# Substitutions in a minibinder against EngB

The target is the probable bacterial GTP-binding protein EngB: MIIKSAEFVTSAVKPSQYPLAVLPEVAFAGRSNVGKSSLINTLLNRKRLVKTSSTPGRTQLINFFNINEAFFFVDIPGYGYARVPMAVKKKWGPMIETYITTRKTLKGVVLILDIRRIPGPEEMNMIDWLRHHDIPSVSVLTKSDKLSRSKQQKQLIKITNTLSANKDHFILFSAKSRQGKEKVWSAVKKLIF

The starting design is a 63-residue minibinder: MTEAERQALQAARNWLTVARNPRVGREFLKNLKEEYPEVYALFLKYFSEEEMERYLEEYERLQ

Predicted starting complex, target first:
């Protein structure tokens, strides 16, 4: 909850580049432009710590941030970016699979979804893959401020049904209003601690 | 400063925080010792194994 420090550590595409596997960590995954950087920055009380590449497809790296000298937040590059060459798309899957399957200190994945969209094949494949590898996950529905409460509930029902998941799996979040920040921290703390 | 020495100093800084949660602290020490024995040896210049176990036991009593 209280953030004493939050510092970028390194970027990586393969295990030899990861920081020492001694701190617990939680990774953040989601489609490009889903609001992942806004979520991370809101959790850390920062405006621009986590950045998105300004040029699609140039660098797709896993980014490690040291939080309070005690745990990492890991920023997984977004998937599904429309103008990414196929060669880059082919490398993304193996890179993420290697991270998730070899990183012994990974405690869970926060999957970021836009509440305004029904999850597609990429989202369903990610969830199935995390389940297959027994990686705990929590789903955060971003941009909840863009919908009325009535539409939020309608979308939550559709998303829950599409993903065959319990309603409790999802946390509604808005970076603008900071709605859901405490609930996301509670879920992240349970994964780490 | 060598890379291993830098890593040991960083581990010592991490220890001061992770020890407050004994489950995390014990896993931290296990991983450091098992996966990075050279770094662990340097890390012991900052904290003895006996001292670290006392901190973990105290925090376990506090829950």
């Amino acid at each position: 909850m209280i953030i004493k420090s939050a510092e970028f550590v390194t970027s990586a595409v393969k295990p030899s580049q990861y920081p020492l596997a001694v701190l617990p960590e939680v990774a953040f995954a989601g489609r490009s432009n889903v609001g992942k950087s806004s979520l991370i920055n809101t959790l850390l009380n920062r405006k621009r710590l986590v950045k998105t590449s300004s040029t699609p497809g140039r660098t797709q790296l896993i980014n490690f941030f040291n939080i309070n000298e005690a745990f990492f937040f890991v920023d997984i590059p977004g998937y599904g970016y429309a103008r990414v060459p196929m060669a880059v798309k082919k490398k993304w899957g193996p890179m993420i699979e290697t991270y998730i399957t070899t990183r012994k200190t990974l405690k869970g994945v926060v999957l970021i979804l836009d509440i305004r969209r029904i999850p597609g094949p990429e989202e369903m494949n990610m969830i199935d893959w995390l389940r297959h590898h027994d990686i705990p996950s929590v789903s955060v529905l971003t941009k909840s401020d863009k919908l009325s409460r009535s539409k939020q509930q309608k979308q939550l029902i559709k998303i829950t049904n599409t993903l065959s998941a319990n309603k409790d799996h999802f946390i509604l979040f808005s970076a603008k209003s900071r709605q859901g920040k405490e609930k996301v921290w509670s879920a992240v703390k349970k994964l780490i601690f | 400063m060598t890379e291993a020495e830098r890593q040991a100093l960083q581990a010592a800084r991490n220890w001061l925080t992770v020890a407050r949660n004994p489950r995390v602290g014990r896993e931290f020490l296990k991983n450091l010792k098992e996966e990075y024995p050279e770094v662990y040896a340097l890390f012991l210049k900052y904290f003895s194994e006996e001292e670290m176990e006392r901190y973990l036991e105290e925090y376990e009593r506090l829950q």

The site on EngB includes a largely hydrophobic loop from L20 to P24, a stretch around E69 and A70, the lysines K104 and K107, and the C-terminal F193. The binder meets it with helices 1 and 2 and the loops that follow them.

Every structure and binding effect here is computed, not measured. Each design carries one substitution in the binder and is compared with the reference, the best design up to that point.

## Helix 2 near the target's K104

E35L replaces a helix 2 glutamate that forms a salt bridge with the target's K104. Predicted affinity stays about level, and the reference is unchanged. Leucine gives up the bridge and only grazes the target's A21, suggesting that the glutamate's ion pair brings little net benefit.

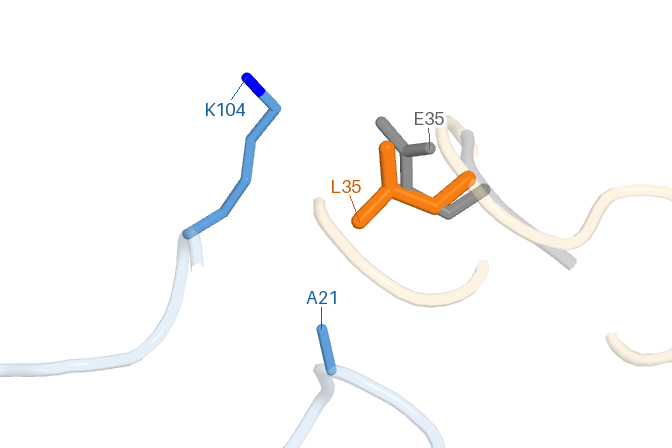
E35L beside the target's A21 and K104, with the old side chain gray, the new one orange and target residues blue. The close-ups each come from a single predicted structure, whose polar contacts are dashed; a bond that most other predictions lack is treated as absent in the text.

## Helix 1 and the following loop

Q7V changes a helix 1 glutamine that rests against the target's L20. It likely disfavors complex formation and is dropped. The valine cannot be placed reliably, so the contacts offer no explanation, though a short, β-branched residue may suit this helical position poorly.

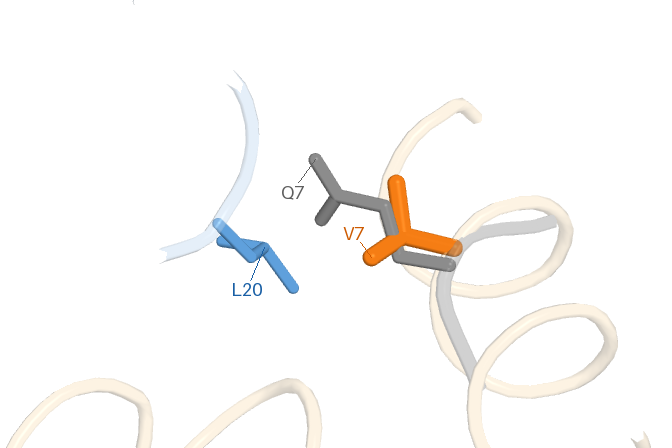
Q7V with the target's L20.

N14S shortens a helix 1 residue lying against the target's L23. Predicted binding is improved, and this design becomes the reference. Serine hydrogen-bonds to the backbone of the target's E69. Elsewhere, the binder's R13 settles against E69 and its R23 gains a hydrogen bond to the target's I192 backbone, while its Q10 loses one to E69. The smaller side chain may let the helix seat more snugly.

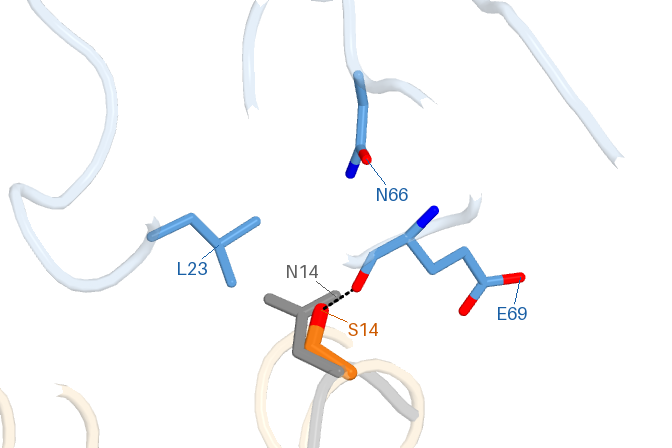
N14S with the target's L23, N66 and E69.

R13K swaps a helix 1 arginine that both leans on the target's E69 and forms a salt bridge with it. The variant is expected to bind about as before and is not kept. Lysine hardly reaches E69, so that pairing seems to contribute little.

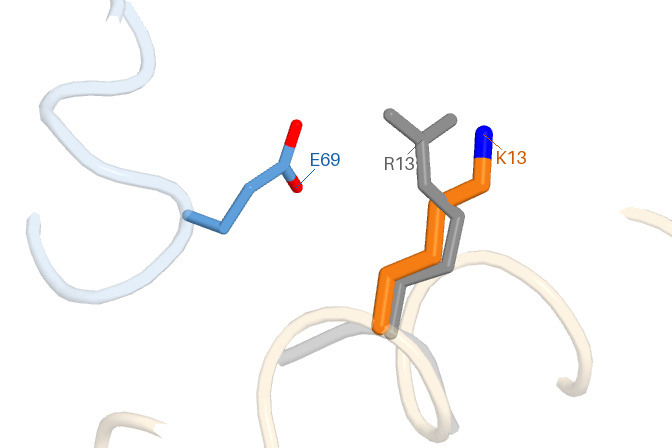
R13K with the target's E69.

N21H alters the loop between the helices, where asparagine touches the target's F193. Computed affinity rises, and H21 joins the reference. Histidine has the same partner, but its flat ring plausibly offers the phenylalanine a better surface than a small amide does.

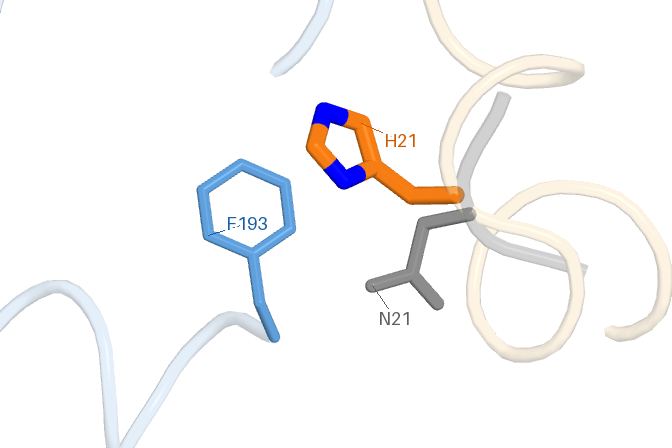
N21H with the target's F193.

## Helix 2 between the target's V22 and K104

N31Y puts a large aromatic in place of a helix 2 asparagine that contacts the target's V22. It likely disfavors complex formation, so N31 stays. Tyrosine keeps V22 and also reaches the target's K104 and T105. The wider contact does not pay, perhaps because the ring crowds that loop or hinders solvation of the lysine.

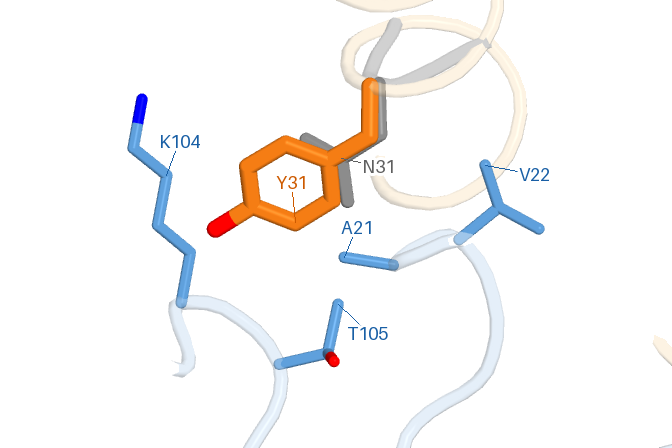
N31Y with the target's A21, V22, K104 and T105.

E35D trims a methylene from the glutamate paired with the target's K104. Modelled binding is improved, and the substitution is carried forward. Aspartate keeps the salt bridge. A shorter side chain may form it at a lower cost in flexibility, which would also fit the glutamate being no better than leucine.

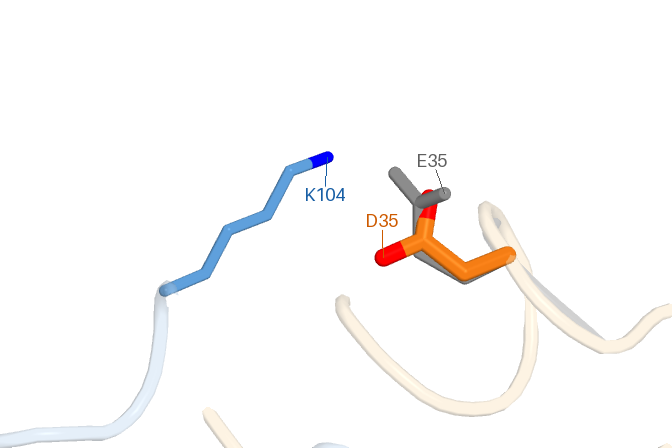
E35D with the target's K104.

## Around the target's C terminus and K107

H21R replaces the loop histidine lying against the target's F193. The binder is predicted to hold the target more loosely, and histidine is retained. Arginine still contacts F193, but its long, mobile, charged side chain is probably a poorer match than a compact ring.

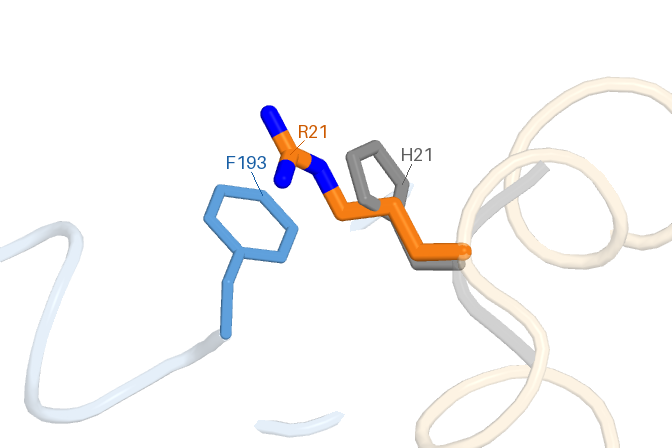
H21R with the target's F193.

E27K reverses the charge of a helix 2 glutamate that forms a salt bridge with the target's K107. Predicted affinity falls sharply, and the design is discarded. The new lysine finds no lasting partner, and the binder's R23 loses its hydrogen bonds to the backbone of the target's I192 and F193. Turning attraction to K107 into repulsion probably unsettles this part of the interface.

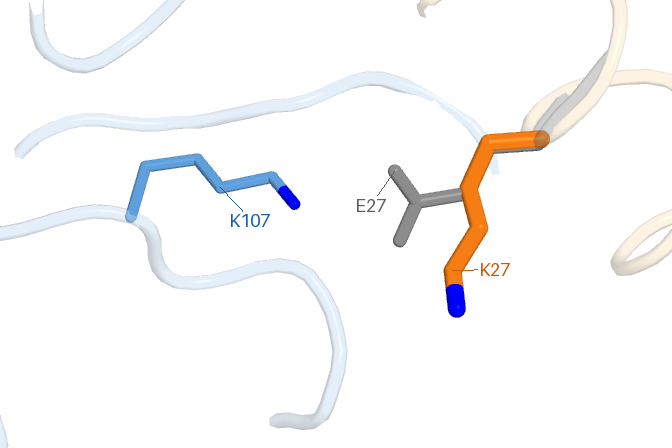
E27K with the target's K107.

## Helix 2 over the target's V22 and L23

F28W enlarges a helix 2 phenylalanine that sits on the target's V22 and L23. It likely disfavors complex formation strongly, and F28 remains. Tryptophan touches the same residues, so the contacts alone do not explain the loss. The indole may simply be too bulky for a space that fits a phenyl ring.

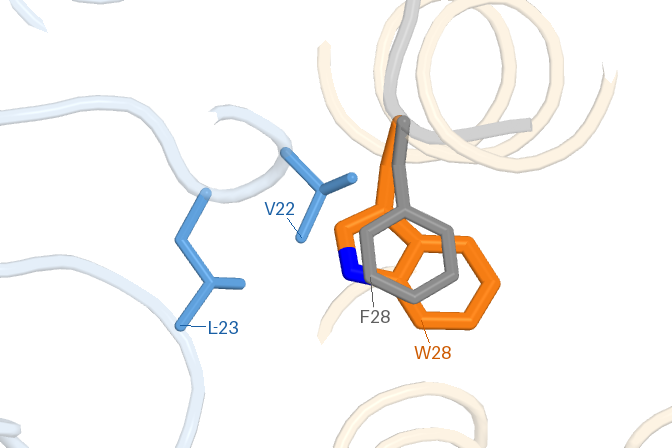
F28W with the target's V22 and L23.

## Facing the target's I192 and F193

H21T puts a small, branched residue in place of the histidine next to the target's F193. Computed binding is impaired, and the reference stands. Threonine also touches F193, as asparagine and arginine do. Histidine outperforms them all, which points to the aromatic ring as the useful feature.

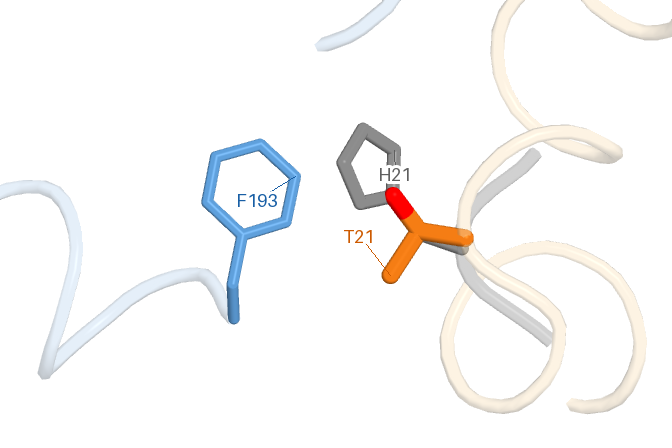
H21T with the target's F193.

R23D changes a helix 2 arginine that lies against the target's F193 and hydrogen-bonds to the backbone of I192 and F193, while sitting near the like-charged K107. The variant is expected to bind much as before and is not adopted. Aspartate makes no persistent contact. Relief of repulsion from K107 may offset the lost interactions, or they may never have been worth much.

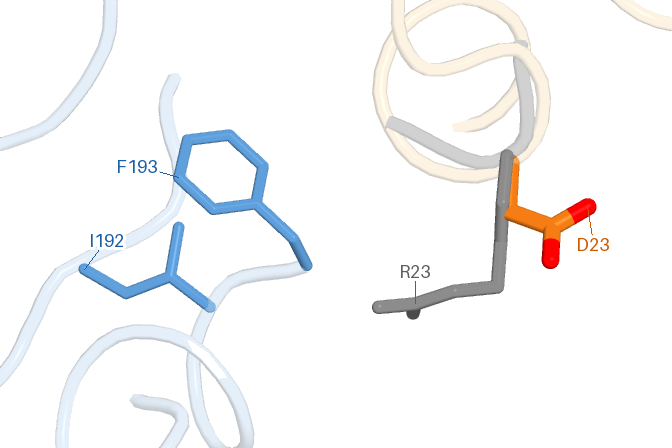
R23D with the target's I192 and F193.

R23Q replaces the same arginine, and its contacts at the target's C terminus, with a neutral amide. Predicted affinity again stays about level, so R23 remains. Glutamine also fails to engage the target steadily. With positive, negative and neutral side chains faring alike, the position appears tolerant.

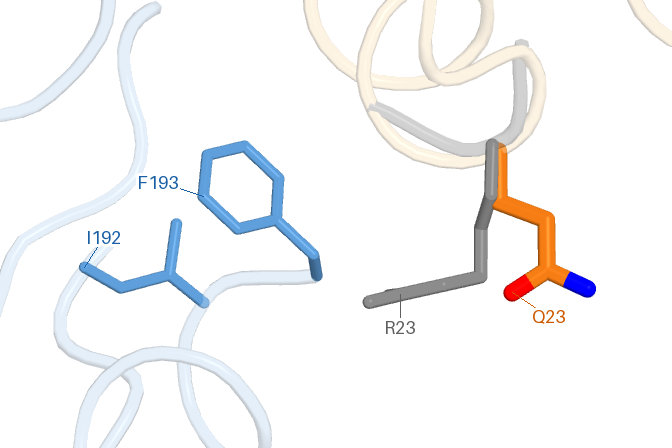
R23Q with the target's I192 and F193.

## Helix 1 along the target's E69 and A70

R13K is tried again on the current reference, where the arginine rests against the target's E69 without a salt bridge. It likely leaves complex formation unaffected, and arginine stays. Lysine once more only brushes E69, reinforcing the impression that this contact is peripheral.

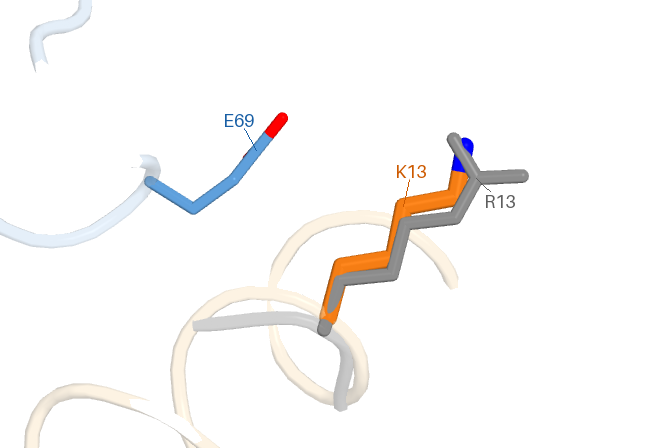
R13K with the target's E69.

T17V exchanges a hydroxyl for a methyl group on a helix 1 residue that contacts the target's A70. Modelled binding is improved, and this design becomes the reference. Valine keeps the A70 contact, although the binder's R23 loses its hydrogen bond to the target's I192 backbone. A similarly shaped, fully nonpolar side chain probably suits the alanine better and avoids burying a hydroxyl.

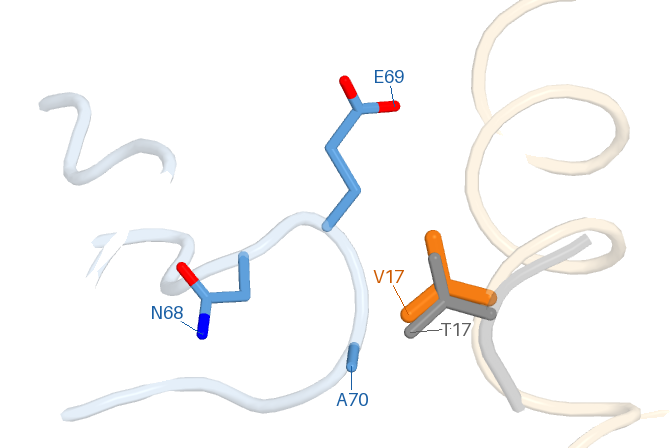
T17V with the target's N68, E69 and A70.

## The loop after helix 2

Y36V removes a tyrosine that spans the target's L20, A21 and V22 and hydrogen-bonds to the A21 backbone. The binder is predicted to hold the target far more loosely, so Y36 is retained. Valine reaches only L20, and the binder's Q10 regains its hydrogen bond to the target's E69 without making up the deficit. The loss of ring coverage and of the A21 hydrogen bond is the likely cause, though their shares cannot be separated.

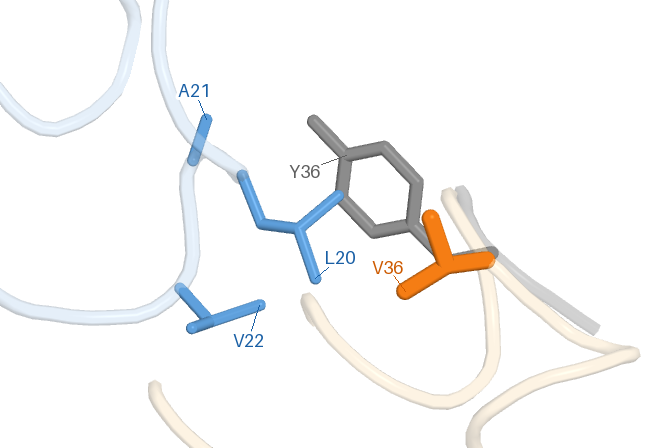
Y36V with the target's L20, A21 and V22.

## The whole interface

The best design combines N14S, N21H, E35D and T17V: MTEAERQALQAARSWLVVARHPRVGREFLKNLKEDYPEVYALFLKYFSEEEMERYLEEYERLQ

It is predicted to bind far better than the starting design, and its interface is modelled with confidence.

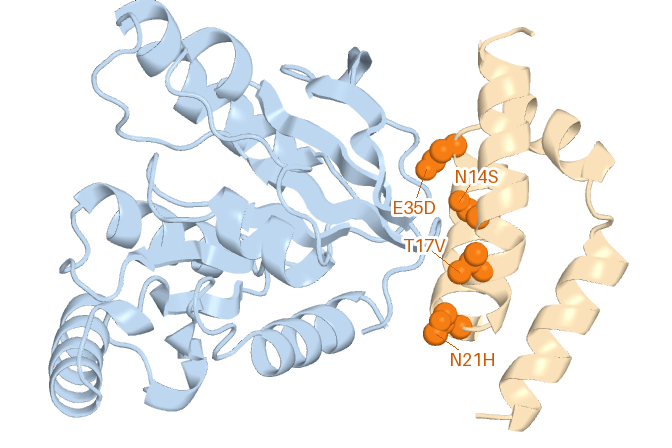
The final complex, with the target pale blue, the binder pale orange and side chains that differ from the start shown as orange spheres.

The predictions favor well-fitted cover for the target's L20 to P24 loop. The binder's F28 and Y36 appear central: tryptophan at 28 or valine at 36 carries a large predicted penalty. Glutamine is preferred to valine at binder position 7, and asparagine to tyrosine at 31, where in the final model it also hydrogen-bonds to the target's K104. The binder's V18, V24 and L32 add nonpolar contacts but are untested.

Facing the target's lysines, the predictions favor acidic residues, with glutamate at 27 for K107 and the shorter aspartate at 35 for K104. A positive charge at 27 is to be avoided. Along the target's E69 and A70, they favor a small hydrogen-bonding serine at 14 and a nonpolar valine at 17, and against its F193, a histidine ring at 21. Binder positions 13 and 23 tolerate the replacements tried. Overall, the modelled target rewards matching size, shape and charge more than simply adding contact.